Mutating a minibinder against a mycobacterial thioesterase

A phenylalanine on one of the target's helices offered an aromatic face to the binder, in a site that also included a charged patch and a stretch of largely hydrophobic strands. The target was a thioesterase from Mycobacterium sp. 852002-50816_SCH5313054-b, and the binder was a 66-residue minibinder with two helices joined by a loop. All structures and changes in binding described here were computed, and none was measured.

Target sequence: MDEIFSVRITVRDYEIDAQGHVSALVYQQWAHFASMACIRDAGARIEELTAQGLGPIDLEVTTRFHRELHLGDEVDVTCSFEWNPGRTYRTMQEIRKPDGTLVAEVNSLGAVLDLARRRMIANPADRLRSITDFPERLGLGEPVSVGQGV

Starting binder sequence: GKELKELLYELFYKFWQQFQNFQYPVILDLLLNDDDDDDDGKETFEKYFEFQKFMNKMFEIMEELQ

Co-folded model of the target and the binder:
Amino acid sequence: MDEIFSVRITVRDYEIDAQGHVSALVYQQWAHFASMACIRDAGARIEELTAQGLGPIDLEVTTRFHRELHLGDEVDVTCSFEWNPGRTYRTMQEIRKPDGTLVAEVNSLGAVLDLARRRMIANPADRLRSITDFPERLGLGEPVSVGQGV
Amino acid sequence: GKELKELLYELFYKFWQQFQNFQYPVILDLLLNDDDDDDDGKETFEKYFEFQKFMNKMFEIMEELQ
């Protein structure tokens, strides 16, 4: 199982601006939608996070555009995460036509907020791992690299 | 069925368009004012969390409809 998670999205009429192009913010919405789907696919019990008074926030979002899209086009939106020591993590999406053509890329810097303390928590990776059935699907499965060939 | 899932997706889109209205005030609070204990700061965070809970629930319902 070494496939990267993705969701298929079809461009809808309300996502098109008056010029006939997909509106710029729509790419970020697709990225967010894909991240929610990816998290659910990994078996993350977001309601447990919410019950702890915790929730994610994006501090930075970057979109790079390569190709335009038109009404009725289909794209696959990938999602992966990068965890580092500290309070923040990255979420990365590639938006591609079914033939593999790269349309756009979205990269986000995120954190997890504590509602009661009104600040970011120190170790979001540990907290998310604790509420996730298949943490490896979010890049959270390894404190240790296992080099045994079998 | 399928028309309901499309309606929910469009609602998700419309509510997501409001995302910055809920997120940006929280970002400002994090950057500018750690020493301020006023009720406006607490309400700002609470609104953001309620918005996220709402969006998460909409997404869950959409996924259940296939």
């Amino acid at each position: 199982m070494d496939e990267i998670f993705s969701v298929r999205i079809t461009v809808r009429d309300y996502e098109i601006d008056a010029q006939g192009h997909v509106s710029a913010l729509v790419y970020q919405q697709w990225a967010h939608f894909a991240s929610m789907a990816c998290i659910r696919d990994a078996g993350a019990r977001i309601e447990e996070l919410t019950a702890q008074g915790l929730g994610p926030i994006d501090l930075e979002v970057t979109t790079r555009f390569h190709r335009e899209l038109h009404l009725g086009d289909e794209v696959d939106v990938t999602c992966s995460f990068e965890w580092n020591p500290g309070r923040t993590y990255r979420t990365m999406q590639e938006i591609r036509k079914p033939d593999g053509t790269l349309v756009a890329e979205v990269n986000s810097l995120g954190a997890v907020l504590d509602l009661a303390r009104r600040r970011m928590i120190a170790n979001p990776a540990d907290r998310l791992r604790s509420i996730t059935d298949f943490p490896e699907r979010l890049g959270l499965g390894e404190p240790v690299s296992v080099g045994q060939g079998v | 069925g399928k028309e309901l899932k499309e309606l929910l997706y469009e609602l998700f889109y419309k509510f997501w368009q409001q995302f910055q209205n809920f997120q940006y005030p929280v970002i400002l609070d994090l950057l500018l004012n750690d020493d301020d204990d006023d009720d406006d700061g607490k309400e700002t965070f609470e609104k953001y969390f309620e918005f996220q809970k709402f969006m998460n629930k909409m997404f869950e319902i959409m996924e259940e409809l296939q």

That phenylalanine, target Phe33, lay against binder Tyr9, Phe12, Phe59 and Met62. The binder's first helix ran from target Arg12, Tyr14 and Glu15 across to the strand carrying Ile57, while its second helix covered target Leu113 and Leu115 and returned toward Arg40. Each mutant was built on and compared with the working design, the best sequence up to that point, beginning with the starting binder.

1. Introduced into the working design, W16F and F59E produced a loss in predicted binding. On the first helix, binder Phe16 kept the tryptophan's contacts with target Gln28, Gln29 and His32 and added Leu25. On the second, Glu59 stayed against target Phe33 and Met36 and hydrogen-bonded to His32, but gave up Ala37 and Arg40. Placing a charge beside hydrophobic side chains may have been costly, although the two mutations were not separated. Neither was kept.

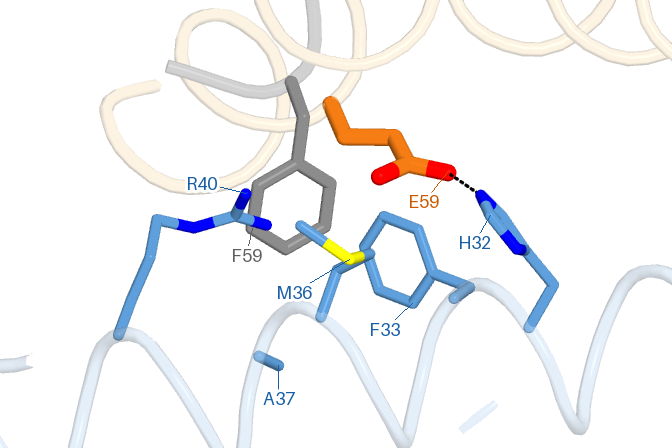
F59E beside target His32, Phe33, Met36, Ala37 and Arg40, with the old side chain in gray, the new one in orange and target residues in blue. Dashes in these pictures mark polar contacts in a single prediction; the text counts only contacts that most of the models share.

2. Benchmarked against the working design, the mutant carrying F12L and D36L ranked far lower for predicted binding. Binder Phe12 had rested on target Phe33 and Met36, while Asp36 in the loop had only grazed target Arg118. The mutant could not be placed reliably on the target, so its contacts were unknown. Losing an aromatic partner for Phe33 was one plausible cause, and the pair was discarded.

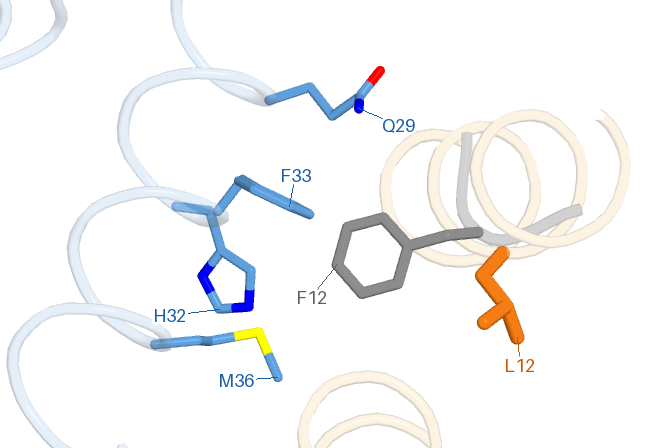
F12L, overlaid on the earlier design's pose, with target Gln29, His32, Phe33 and Met36.

3. When F12L and E63Q were introduced, predicted binding declined sharply. Besides removing the ring beside target Phe33, this mutant neutralized binder Glu63, which had lain against target Arg40 near the end of the second helix. No dependable complex emerged, and the working design stood. Two large losses sharing F12L cast suspicion on the leucine, though neither tested it alone.

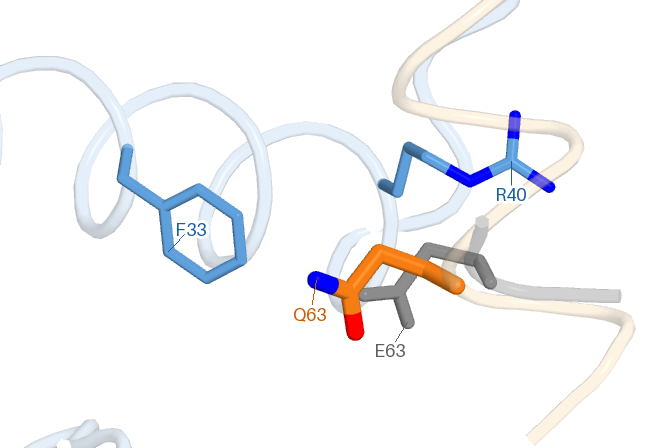
E63Q, overlaid on the earlier design's pose, with target Phe33 and Arg40.

4. With E6A and Y13F, modelled binding dropped. Both mutations removed polar groups from the first helix. Binder Ala6 could not replace the glutamate's salt bridge to target Arg12. Binder Phe13 still lay against target Tyr14, Glu15 and Gln29 and added Val26, but lacked the tyrosine's hydrogen bond to the Tyr14 backbone. Binder Tyr9 also lost its hydrogen bond to Arg12. The extra packing apparently did not repay these polar losses, and both mutations were dropped.

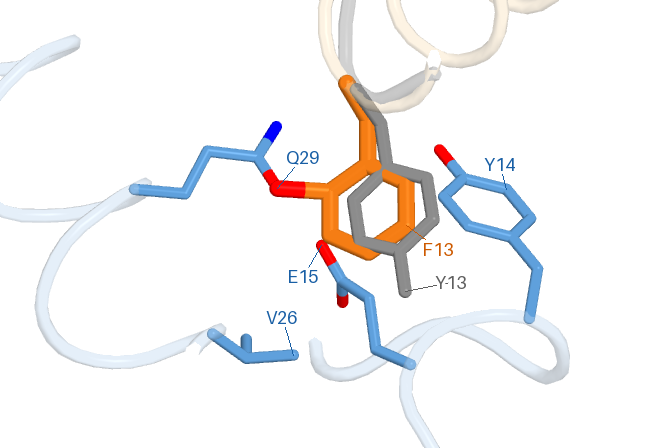
Y13F among target Tyr14, Glu15, Val26 and Gln29.

5. Placed in the working design, E46I and N56D produced a large loss in predicted binding. On the second helix, binder Glu46 had leaned on target Leu115, and Asn56 had just brushed target Met36 and Ile46. A new charge near those hydrophobic residues might have been unfavorable, but without a trustworthy bound structure the cause remained open. The mutant was set aside.

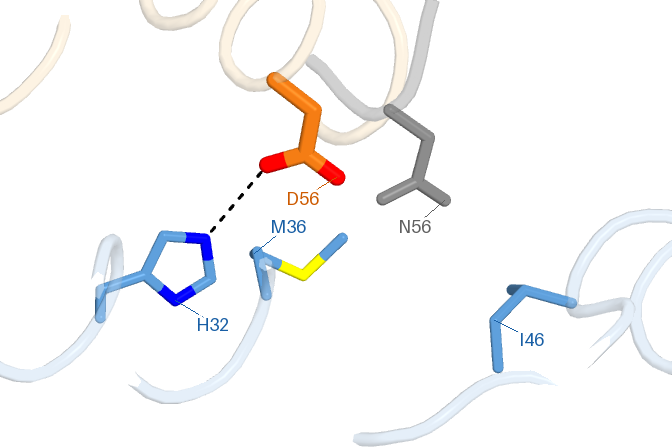
N56D near target His32, Met36 and Ile46.

6. Compared with the working design, the F59Q mutant ranked higher for predicted binding. Binder Phe59 had spread across target Phe33, Met36, Ala37 and Arg40. Glutamine retained only Phe33, but added a hydrogen bond to its backbone. Elsewhere, binder Glu10 gained a backbone hydrogen bond with target Tyr14, binder Phe12 traded target Met36 for Gln29, and binder Gln23 lost its bond to the backbone of target Asp58. A neutral amide can donate a hydrogen bond and is easier to bury than a carboxylate, which may explain why it fared better than the glutamate of mutant 1. F59Q entered the working design.

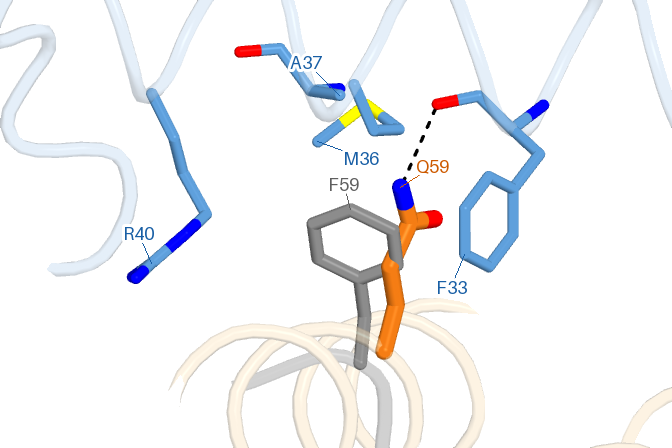
F59Q beside target Phe33, Met36, Ala37 and Arg40.

7. When E10S and F49T were added, predicted binding declined steeply. Binder Glu10 had engaged target Tyr14, while Phe49, on the second helix, had covered target Gly53, Leu54, Gly55, Leu113 and Leu115. Glycines leave the backbone exposed for a flat ring to lie on, and threonine was probably too small and polar to substitute. The mutant's placement was uncertain, however, and the serine could also have contributed. Neither was retained.

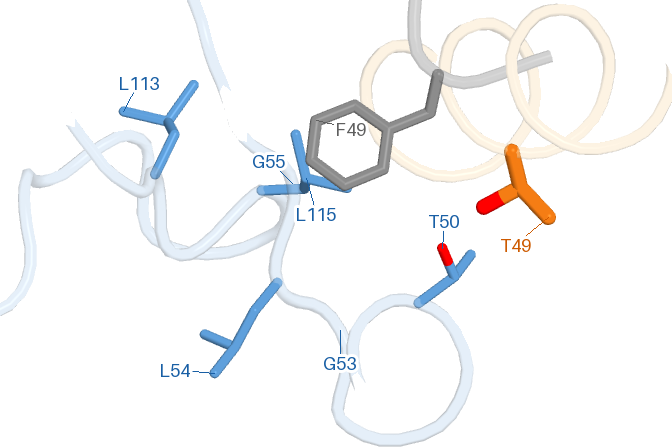
F49T with target Thr50, Gly53, Leu54, Gly55, Leu113 and Leu115.

8. E6Q was tried alone, and modelled binding dropped heavily. Glutamine preserved the size of binder Glu6 but removed the charge that paired with target Arg12, and no reliable binding arrangement was found. This suggested that the salt bridge mattered. It did not explain the size of the drop, since mutant 4 had lost the same bridge and suffered less. Glu6 stayed.

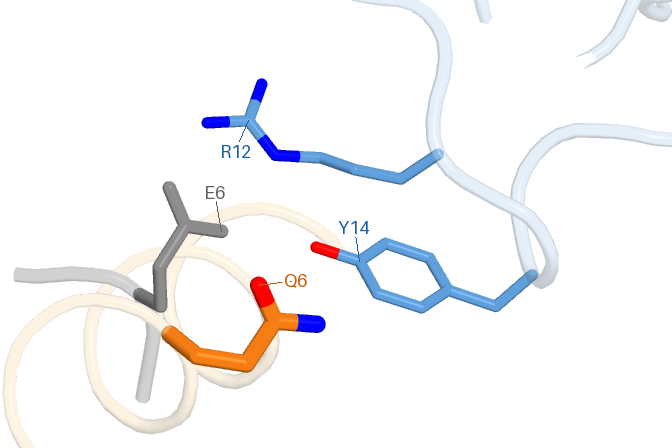
E6Q, overlaid on the earlier design's pose, with target Arg12 and Tyr14.

9. Introduced into the working design, Q20H produced a loss in computed binding. Binder Gln20, on the first helix, had made no lasting contact with the target, whereas histidine reached target Leu25. Meanwhile, binder Trp16 lost a hydrogen bond to the Leu25 backbone, and contacts farther away shifted in both directions. The histidine may have disturbed its neighbor one helical turn away, a reminder that a new contact need not be a net gain. It was not kept.

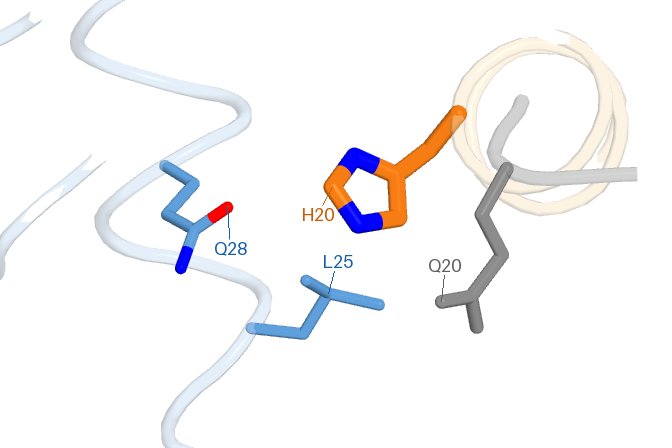
Q20H beside target Leu25 and Gln28.

10. Set against the working design, the mutant with F49N and Q59Y ranked far lower for predicted binding. It put a small amide in place of the binder ring covering target Gly53 to Gly55, and a bulky ring in place of the amide bonded to target Phe33. Either exchange could have hurt, and there was no credible model of the complex to distinguish them. Both were discarded.

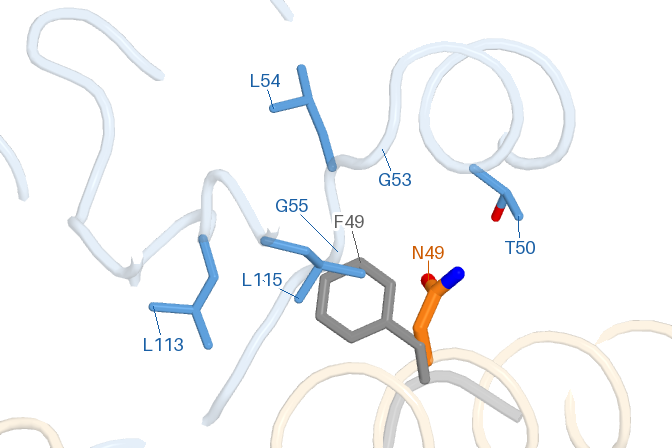
F49N with target Thr50, Gly53, Leu54, Gly55, Leu113 and Leu115.

11. When D36N and F49V were introduced, predicted binding declined. In the binder's loop, Asn36 turned a glancing contact with target Arg118 into a backbone hydrogen bond. Binder Val49, however, reached only target Leu115, losing the rest of the phenylalanine's patch. The loss was milder than in the mutants with threonine or asparagine here, perhaps because valine preserved some hydrophobic contact. The working design was unchanged.

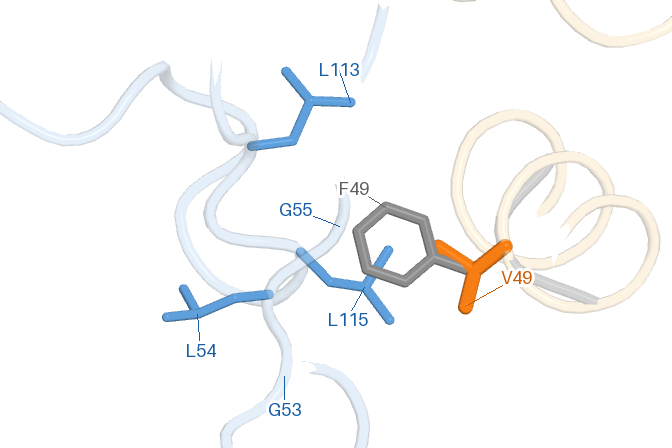
F49V with target Gly53, Leu54, Gly55, Leu113 and Leu115.

12. With E10L and K53D, modelled binding dropped sharply. Binder Leu10 kept both the packing and the backbone hydrogen bond with target Tyr14, while Asp53, on the second helix, lost the lysine's contact with target Thr50. Binder Tyr9 also lost hydrogen bonds to target Glu15 and Trp30, as did binder Trp16 to the backbone of target Leu25. The local changes looked modest for so large an effect, so these indirect losses may have mattered. The pair was rejected.

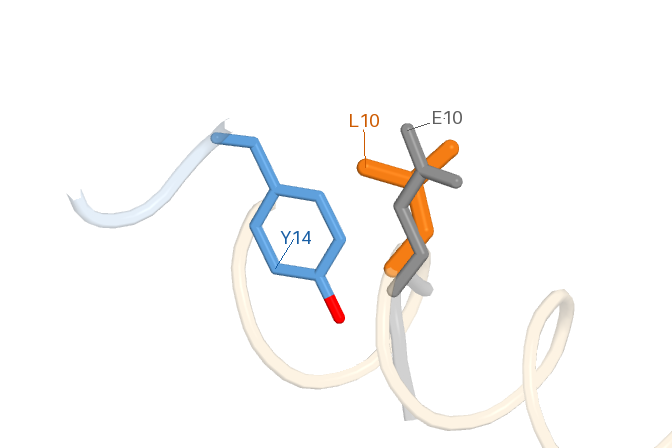
E10L beside target Tyr14.

13. Brought into the working design, F12Y and W16F produced a gain in predicted binding. Binder Tyr12 held the same contacts with target Gln29 and Phe33 as the phenylalanine. Binder Phe16 remained against target Gln28, Gln29 and His32, and exchanged a hydrogen bond to the Leu25 backbone for packing against that residue. Farther off, binder Gln23 regained its bond to target Asp58, binder Leu30 reached target Arg119, and binder Glu64 formed a salt bridge with target Arg40. The new rings may have let the helices settle more favorably, but neither could be credited alone, and W16F had also appeared in the lower-ranked mutant 1. Both were carried forward with F59Q.

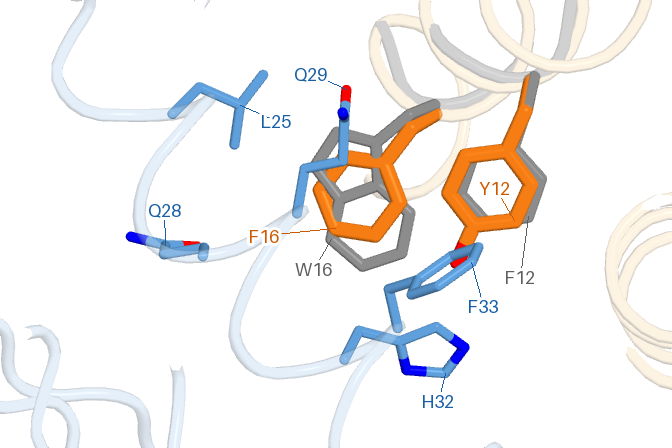
W16F and F12Y with target Leu25, Gln28, Gln29, His32 and Phe33.

14. Benchmarked against the working design, the M62I mutant ranked about equally for predicted binding. Near the end of the binder's second helix, isoleucine rested on target Phe33 as methionine had. Binder Tyr9 gained contact with Phe33 while losing its packing with target Tyr14 and its hydrogen bond to Glu15. Either hydrophobic side chain seemed adequate, and Met62 was retained.

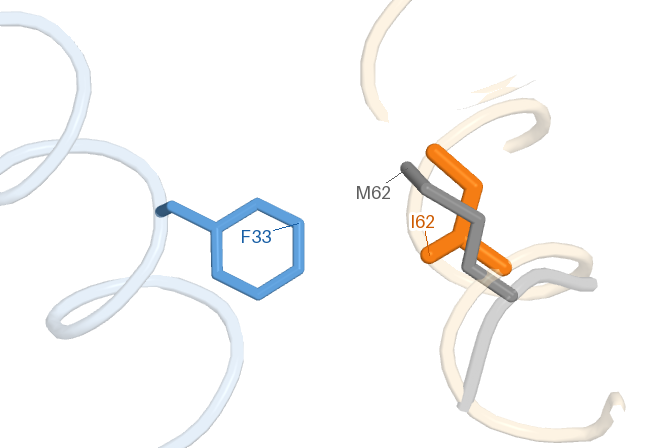
M62I beside target Phe33.

15. When E10K and Y13L were introduced, predicted binding declined greatly. Binder Lys10 and Leu13 both still touched target Tyr14, but neither kept the earlier hydrogen bond to it, and Leu13 traded target Glu15 for Leu25. The salt bridges from binder Glu6 to target Arg12 and from binder Glu64 to target Arg40 also disappeared. A positive charge near Arg12 and the missing tyrosine hydroxyl were both plausible causes. Neither mutation was adopted.

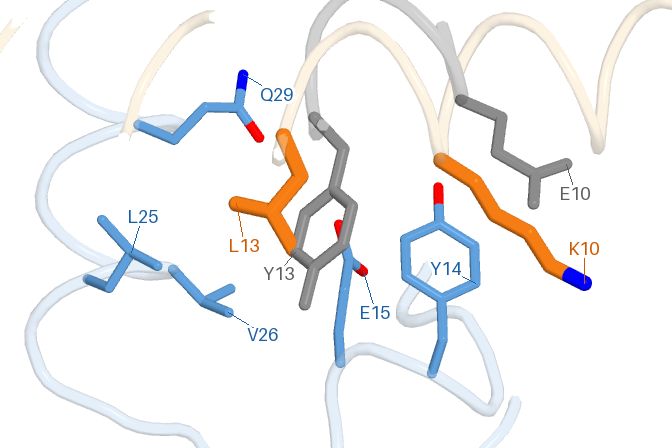
Y13L and E10K with target Tyr14, Glu15, Leu25, Val26 and Gln29.

16. F49S was tried alone, and modelled binding dropped steeply. The mutant had no well-defined position on the target. Serine offered little to replace the binder's ring over target Gly53 to Gly55, Leu113 and Leu115. With no accompanying mutation, the loss could be assigned to position 49, supporting the inference from the threonine, asparagine and valine mutants that this patch favored a broad hydrophobic side chain. Phe49 stayed.

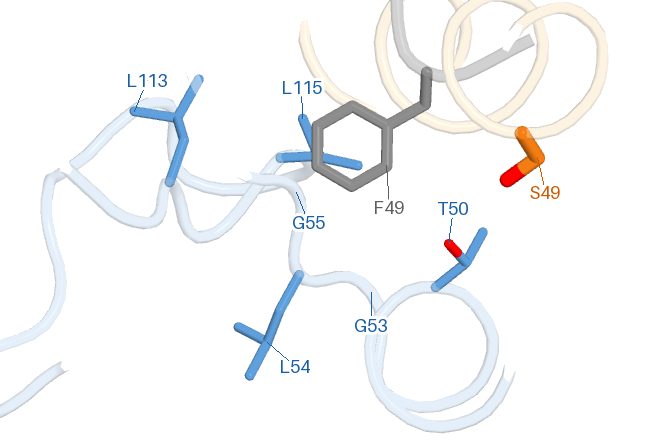
F49S with target Thr50, Gly53, Leu54, Gly55, Leu113 and Leu115.

The best design overall carried F12Y, W16F and F59Q. It ranked far above the starting binder for predicted binding, and its interface was modelled with confidence.

Final binder sequence: GKELKELLYELYYKFFQQFQNFQYPVILDLLLNDDDDDDDGKETFEKYFEFQKFMNKMQEIMEELQ

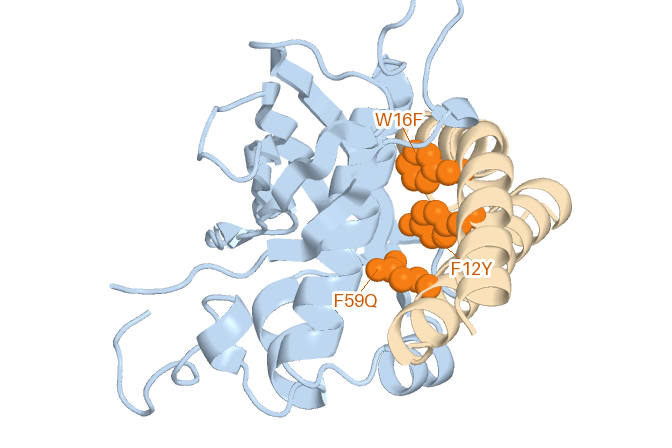
The whole final complex, with the target in pale blue, the binder in pale orange and the side chains that differ from the start as orange spheres.

For this target, the predictions most directly favored phenylalanine at binder position 49 over the glycine and leucine patch, glutamate at position 6 opposite target Arg12, and glutamine at position 59 against target Phe33 and its backbone. Paired mutations suggested aromatic rings at binder positions 12 and 16, best as tyrosine and phenylalanine together, and a tyrosine at 13 to bond with the backbone of target Tyr14. Position 62 accepted methionine or isoleucine. Binder Tyr9, Gln23, Tyr48 and Gln52 supplied further modelled hydrogen bonds but were never mutated.

The predictions disfavored small or polar residues at binder position 49, removal of the charge at 6, and histidine at 20. Less certainly, because these changes always came in pairs, they also argued against leucine at 12, glutamate at 59, and replacing the binder's Glu10 or Tyr13.